The target is a LuxR family transcriptional regulator from Cytophagia.

Target sequence: MKKRILVVDDEVIIADDLCSTLNGLGYDALEPALSYKQAIDMLSTETVDLAILDINLGGRKTGMDVAEYIQEALEIPFIYLSSHTDTKTLELAKNTMPYAYLVKPYGASDVMAAIEIAFNNQKRYSENKGNIDTEQIPSLTAMEKVVIRKISENLSTKEIAEQLFISESTVKNHRHNICVKLDLAPGTHSLLKWVMENNQYIQ

Starting nanobody, numbered sequentially along the chain: EVQLVESGGGLVQAGESLRLSCAASGSLSLFNDLGWYRQPPGKQREGVAAIHDGVLITYAESVKGRFAISKANAKNTVYLQMNSLRPEDTAVYYCKVSRGRQSYWGQGTQVTVSS

All structures and binding outcomes here are computed predictions, with no laboratory measurement behind them.

Trial 1. What does Ser29→Ile + Leu56→Tyr do to the nanobody? Ser29 in CDR1 has no stable contact with the target, while Leu56 in CDR2 rests on the target's Ala142, Met143 and Val146.

Prediction: Affinity is lower, and the edits are dropped. Ile29 remains uninvolved and Tyr56 covers the same nonpolar patch, but the nanobody shifts. Its His52 gains a hydrogen bond to the target's Lys150, while its Asp33 loses a salt bridge to Arg149. The bulkier tyrosine may force this rearrangement.

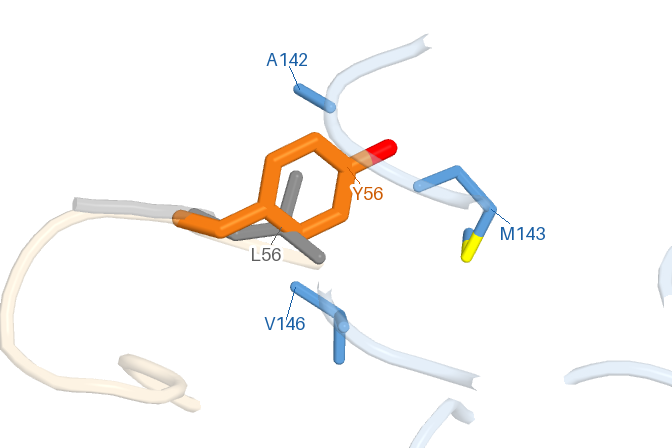
Leu56→Tyr beside the target's Ala142, Met143 and Val146, with the old side chain gray, the new one orange and target residues blue. These views use one predicted model apiece and draw its polar contacts as dashes; only those that persist from model to model count as bonds in the text.

Trial 2. How does Ser29→Thr + Tyr59→Arg compare with the parent sequence? Ser29 makes no lasting contact, and Tyr59 in CDR2 only grazes the target's Phe165.

Prediction: Affinity is essentially unchanged, so the parent sequence stays. Although the pose moves, Thr29 finds no partner and Arg59 merely brushes Phe165. Probably neither the old nor the new side chains contribute much.

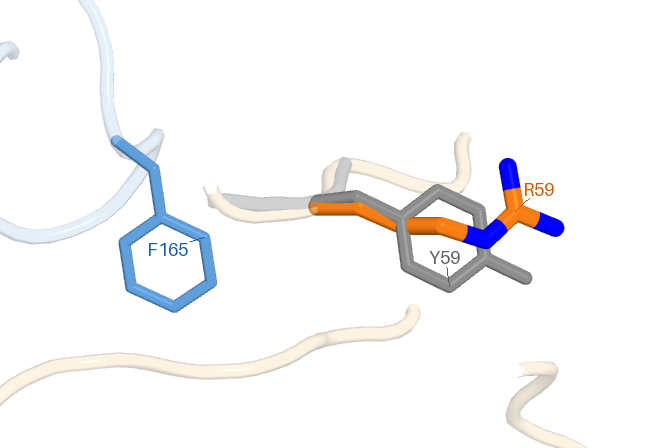
Tyr59→Arg near the target's Phe165.

Trial 3. What follows from Thr58→Val + Tyr59→Phe, each removing a CDR2 hydroxyl? Thr58 lies against the target's Leu164 and hydrogen-bonds to its backbone, while Tyr59 skims Phe165.

Prediction: The pair is predicted to stabilize the complex and is carried forward. Val58 gives up the hydrogen bond but contacts both Leu164 and Phe165, and Phe59 reaches the target's Thr45. In the shifted pose, the nanobody's Gly54 and Val55 engage the target's Glu75, and His52 bonds to the target's Gln163 backbone. Better nonpolar packing may explain the gain, though neither edit is isolated.

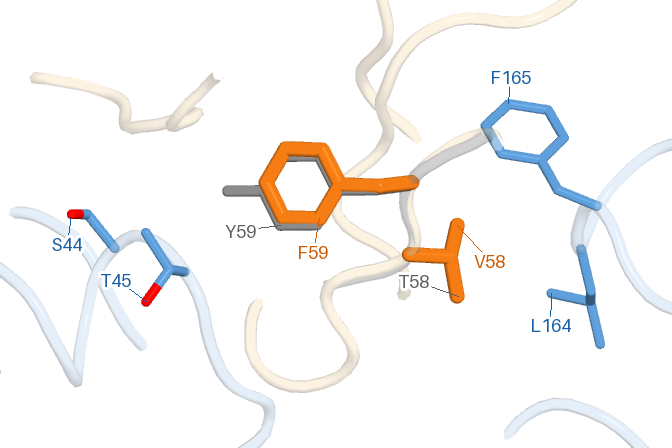
Thr58→Val + Tyr59→Phe with the target's Ser44, Thr45, Leu164 and Phe165.

Trial 4. What happens with Leu56→Met + Phe59→Val? In the parent sequence, Leu56 touches the target's Thr47, Met143 and Val146, and Phe59 leans on its Thr45.

Prediction: Affinity is lower, and neither edit is kept. Met56 lies against Ala142, Met143 and Val146, but Val59 leaves Thr45 and scarcely reaches Phe165. The nanobody's framework residues Ala68 and Ile69 also let go of the target's Ser44. Valine may be too short to support this edge of the interface.

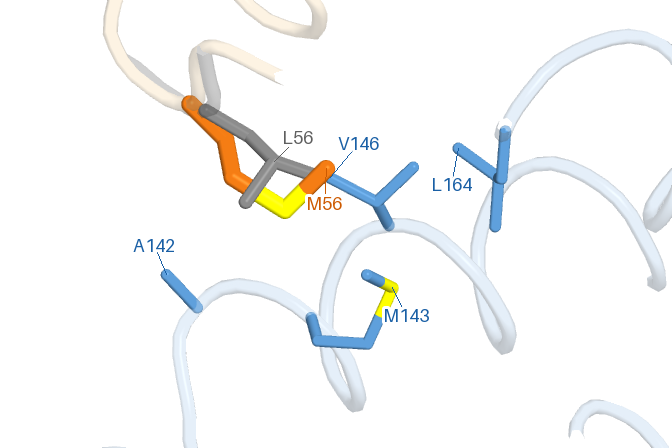
Leu56→Met among the target's Ala142, Met143, Val146 and Leu164.

Trial 5. What is the effect of Gly100→Asn in CDR3? The glycine's backbone hydrogen-bonds to the target's Glu153.

Prediction: Affinity is about the same, and the parent sequence is retained. Asn100 loses the bond and keeps only a faint contact with Glu153, which suggests that this bond adds little.

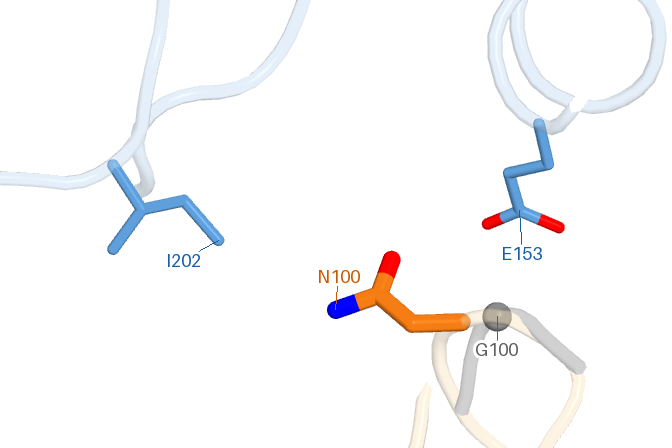
Gly100→Asn with the target's Glu153 and Ile202.

Trial 6. How does CDR1 respond to Ser29→Leu + Asn32→Pro? Ser29 has no steady partner, and Asn32 sits against the target's Arg149.

Prediction: Predicted affinity is higher, and both edits join the parent sequence. Leu29 lightly touches the target's Glu75, Pro32 keeps the Arg149 contact, and the nanobody's Gly100 adds a backbone hydrogen bond to the target's Gln163. Proline restricts backbone motion and may steady the loop, but its share cannot be separated from leucine's.

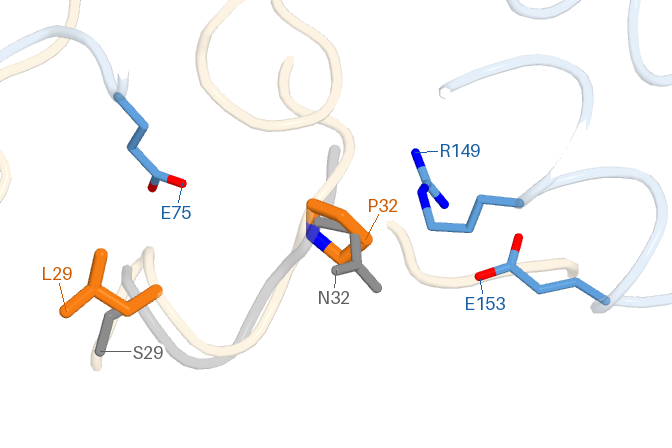
Ser29→Leu + Asn32→Pro near the target's Glu75, Arg149 and Glu153.

Trial 7. What comes of Asp33→Tyr + Gly54→Phe? Asp33 in CDR1 forms salt bridges with the target's Arg149 and Lys150, close to the like-charged Glu153. Gly54 in CDR2 shares a backbone hydrogen bond with the target's Glu75.

Prediction: These edits are predicted to destabilize the complex severely and are discarded. The variant cannot be placed reliably, so its contacts are unknown. Tyrosine removes a charge that complements two basic residues, and phenylalanine may crowd a close backbone approach. Either could be responsible.

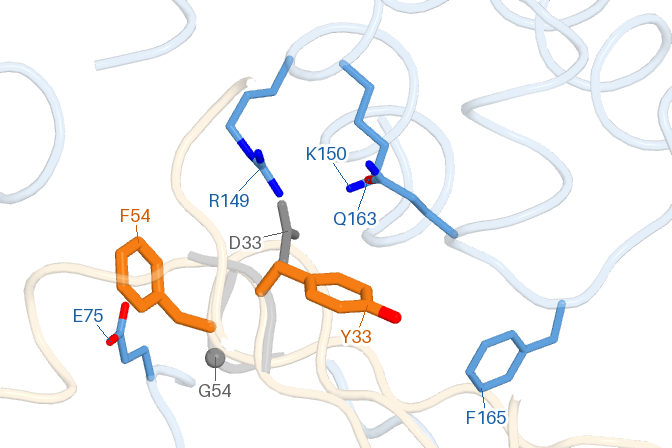
Asp33→Tyr + Gly54→Phe overlaid on the parent's pose, with the target's Glu75, Arg149 and Lys150.

Trial 8. Where does His52→Leu + Arg101→His lead? His52 in CDR2 contacts the target's Val146 and Leu164 and hydrogen-bonds to Lys150 and the Gln163 backbone. Arg101 in CDR3 touches the target's Leu155, bonds to the Asn154 backbone and forms a salt bridge with Glu159.

Prediction: Affinity falls, so the parent sequence stands. Leu52 retains the nonpolar contacts but neither hydrogen bond. His101 still touches Asn154 and Leu155, but has only a hydrogen bond to Glu159 in place of the salt bridge. Weaker polar pairing at either site could explain the decline.

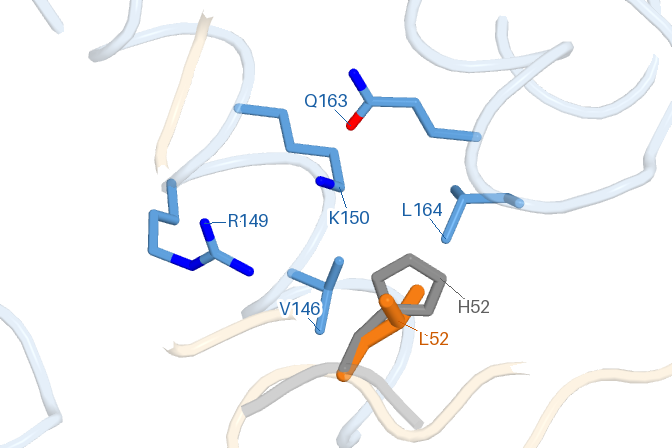
His52→Leu beside the target's Val146, Lys150, Gln163 and Leu164.

Trial 9. What does Phe59→Gly do on its own? The phenyl ring rests against the target's Thr45.

Prediction: The edit is predicted to destabilize the complex and is not adopted. Gly59 hardly contacts the target, with just a light touch on Phe165. The pose changes, moving the nanobody's Ile57 onto the target's Met143 and Leu164 and breaking the bond from Gly54 to the target's Glu75. This single edit suggests that the ring helps hold CDR2 in position, though glycine's flexibility may also matter.

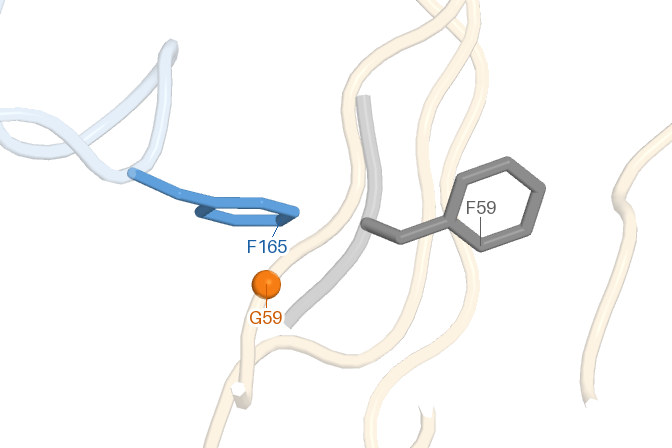
Phe59→Gly near the target's Phe165.

Trial 10. How does Leu29→Glu + His52→Asn fare? Leu29 brushes the target's Glu75, while His52 contacts its Val146, Lys150, Gln163 and Leu164.

Prediction: Affinity is lower than for the parent sequence, which remains in place. Glu29 has no consistent contact. Asn52 keeps Val146 and the hydrogen bond to Lys150, but loses Gln163 and Leu164 as the pose shifts. Histidine may suit this site by combining a broad ring with hydrogen bonding, although both of its replacements come with a second edit.

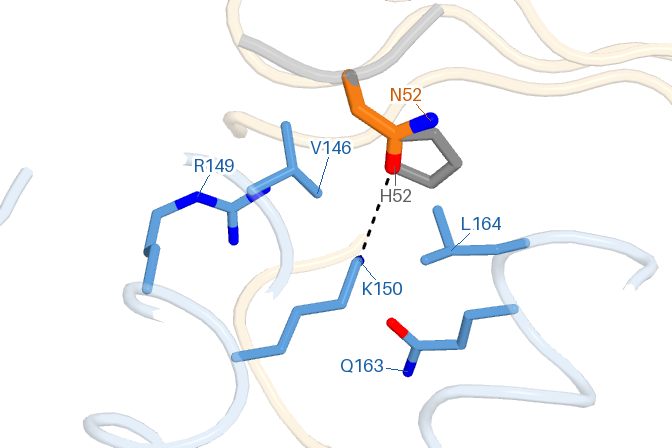
His52→Asn with the target's Val146, Lys150, Gln163 and Leu164.

Trial 11. What results from Phe59→Asn + Gly100→Val? Phe59 meets the target's Thr45, and the Gly100 backbone bonds to its Glu153 and Gln163.

Prediction: The combination is predicted to destabilize the complex and is set aside. Asn59 only skims Phe165, and Val100 lies against Glu153 without either hydrogen bond. The nanobody moves, and its Gly54 again loses the target's Glu75. The resemblance to trial 9 suggests that losing the ring contributes.

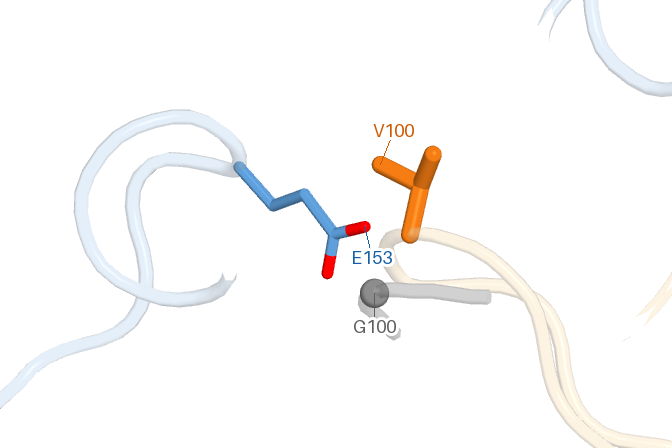
Gly100→Val next to the target's Glu153.

Trial 12. What about Pro32→Asp + Val55→Leu? Pro32 contacts the target's Arg149, and Val55 in CDR2 nestles against its Glu75, Ile76 and Ala142.

Prediction: Predicted affinity is lower, and the edits go no further. Asp32 gains a salt bridge to Arg149 but also sits near the target's negative Glu153. Leu55 loses Ala142, and the nanobody's Lys71 loses its salt bridge to Glu75. Charge repulsion, a looser loop or leucine's extra bulk may outweigh the new ion pair.

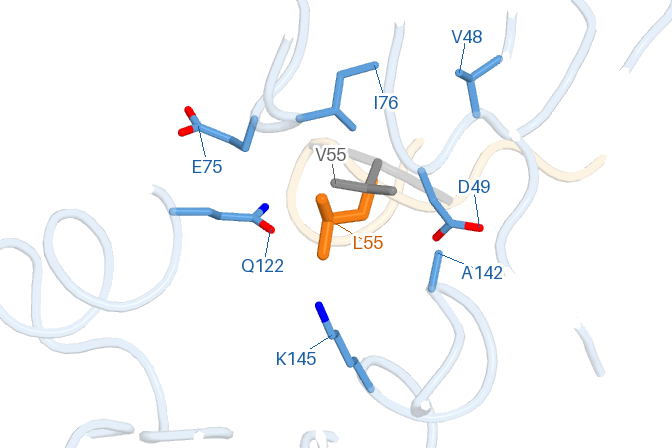
Val55→Leu among the target's Glu75, Ile76 and Ala142.

Trial 13. What does Ile57→Pro + Phe59→Tyr do in CDR2? Ile57 contacts the target's Ser44 and Glu46 and makes a backbone hydrogen bond to Thr47, while Phe59 touches Thr45.

Prediction: Affinity is far lower, so the parent sequence is unchanged. The pose shifts, Pro57 has no stable contact, and Tyr59 returns to grazing Phe165. Proline lacks a backbone NH and may disrupt the pairing with Thr47, while the restored hydroxyl may fit poorly near Thr45.

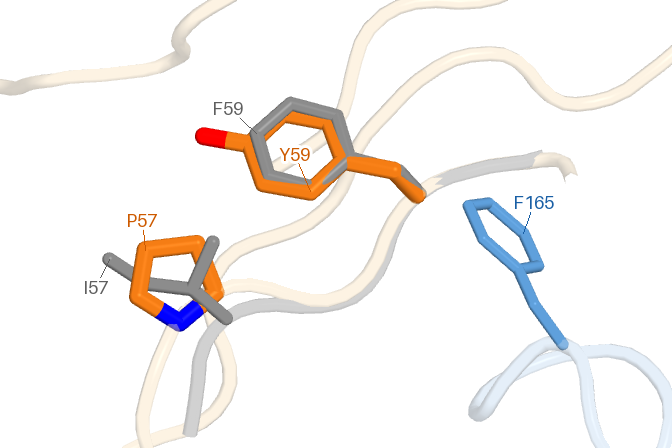
Ile57→Pro + Phe59→Tyr, shown with the target's Phe165.

Trial 14. How does Asp53→Val + Ile57→Val affect the complex? Asp53 in CDR2 touches the target's Val146 and forms a salt bridge with Arg149. Ile57 engages the target's Ser44, Glu46 and Thr47.

Prediction: Strong destabilization is predicted, and both edits are left behind. Val53 still touches Val146 and Arg149 but cannot form the salt bridge, and Val57 loses its hold. The nanobody's Asp33 also parts from Arg149, and its Arg99 comes close to that positive side chain. Leaving Arg149 without acidic partners is a likely cost, alongside the shorter reach at position 57.

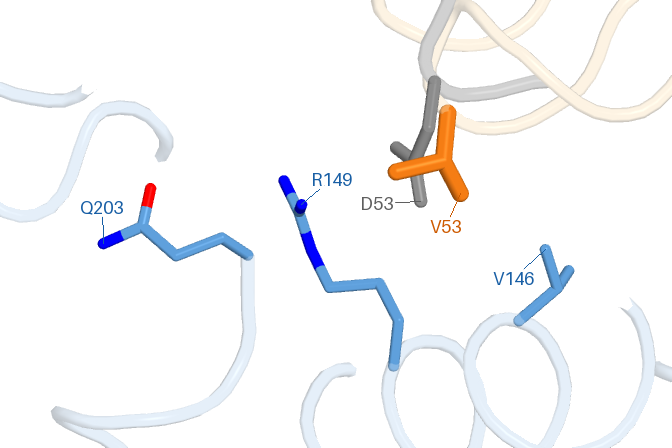
Asp53→Val beside the target's Val146 and Arg149.

Trial 15. What does Ile57→Leu do alone? Ile57 lies along the target's Ser44 and Glu46, with its backbone bonded to Thr47.

Prediction: Affinity is higher, and this variant becomes the parent sequence. Leu57 preserves those contacts and adds the target's Thr45, although the nanobody's Val55 loses the target's Ala142. Leucine is the same size as isoleucine but branches farther from the backbone, which probably fits this surface better.

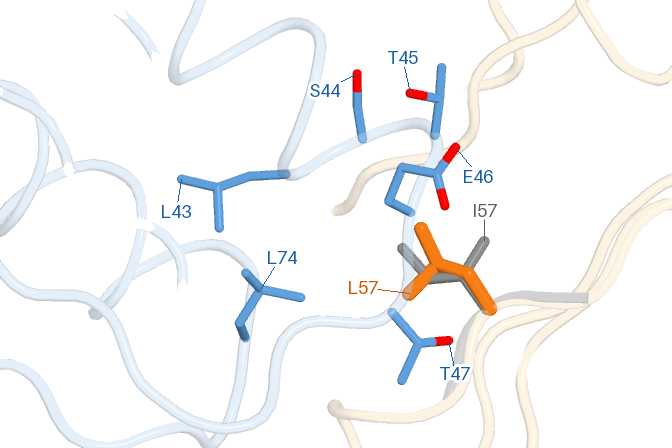
Ile57→Leu along the target's Ser44, Thr45, Glu46 and Thr47.

Trial 16. What follows from Asp53→Gln + Phe59→Ile? Asp53 touches the target's Val146 and pairs with its Arg149, while Phe59 rests on its Thr45.

Prediction: Affinity drops sharply, and the parent sequence is kept. No dependable binding orientation emerges, so contacts cannot explain the result. Glutamine is polar but uncharged, and the outcome agrees with trial 14 in suggesting a need for negative charge here. Losing the phenyl ring may add to the damage.

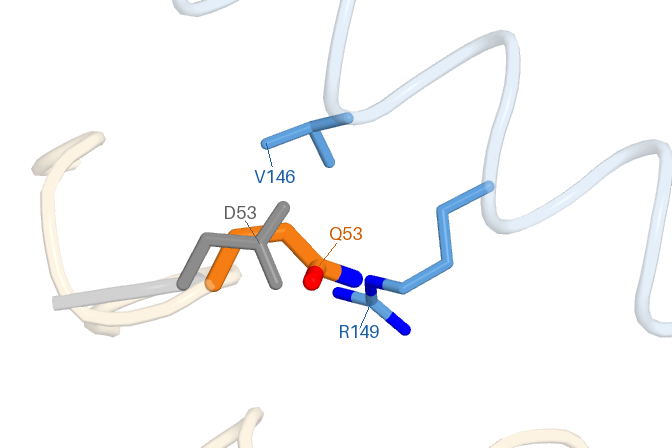
Asp53→Gln overlaid on the parent's pose, with the target's Val146 and Arg149.

Trial 17. What happens with Leu56→Ser + Phe59→Tyr? Leu56 covers the target's Ala142, Met143 and Val146, and Phe59 contacts its Thr45.

Prediction: The pair is predicted to destabilize the complex greatly and is not retained. Ser56 scarcely reaches the nonpolar patch, and Tyr59 only brushes Phe165. As the pose shifts, the nanobody's Gly54 and Leu57 lose the target's Glu75 and Ser44, respectively. Small, polar serine probably leaves the patch poorly covered, though tyrosine may share the responsibility.

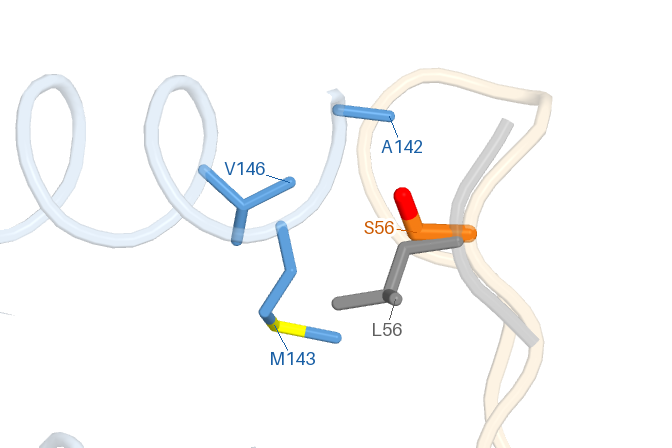
Leu56→Ser facing the target's Ala142, Met143 and Val146.

The best design overall comes from trial 15 and carries Ser29→Leu + Asn32→Pro + Ile57→Leu + Thr58→Val + Tyr59→Phe. Its predicted affinity is far higher than the starting nanobody's, and its interface is modelled with confidence.

Final sequence: EVQLVESGGGLVQAGESLRLSCAASGSLLLFPDLGWYRQPPGKQREGVAAIHDGVLLVFAESVKGRFAISKANAKNTVYLQMNSLRPEDTAVYYCKVSRGRQSYWGQGTQVTVSS

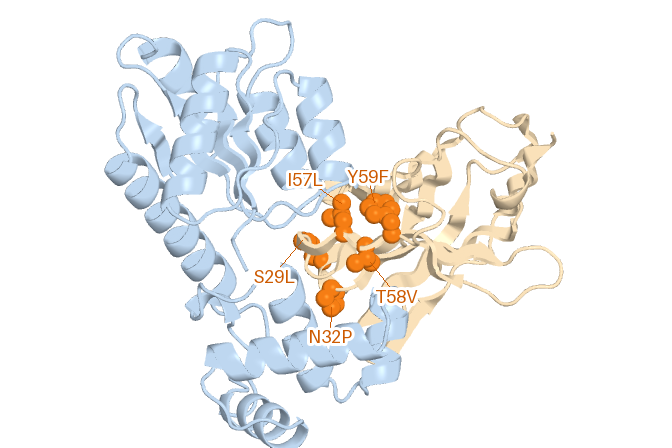
The whole final complex, with the target pale blue, the nanobody pale orange and side chains that differ from the start as orange spheres.

For this target, the predictions favor an interface carried mainly by CDR2. Its nonpolar side chains need the right size and shape: Val55 against the target's Glu75 and Ile76, Leu56 over Ala142, Met143 and Val146, Leu57 along Ser44 to Glu46, Val58 against Leu164 and Phe165, and Phe59 on Thr45. Single edits support positions 57 and 59 most directly, while the other preferences rest on paired edits and contacts.

The predictions also favor acidic side chains at nanobody positions 33 and 53, facing the target's basic Arg149 and Lys150 patch, and Arg101 opposite the target's Glu159. His52 supplies both packing and hydrogen bonds, Gly54 allows backbone pairing with the target's Glu75, and Pro32 may steady CDR1. In the framework, Tyr37 contacts the target's Phe165, Ile69 pairs with its Ser44 backbone, and Lys71 forms a salt bridge with its Glu75.

The changes to avoid, on these predictions, are removing the negative charge at nanobody position 33 or 53, adding bulk at 54, putting a small polar residue at 56, using proline or valine at 57, and giving up phenylalanine at 59.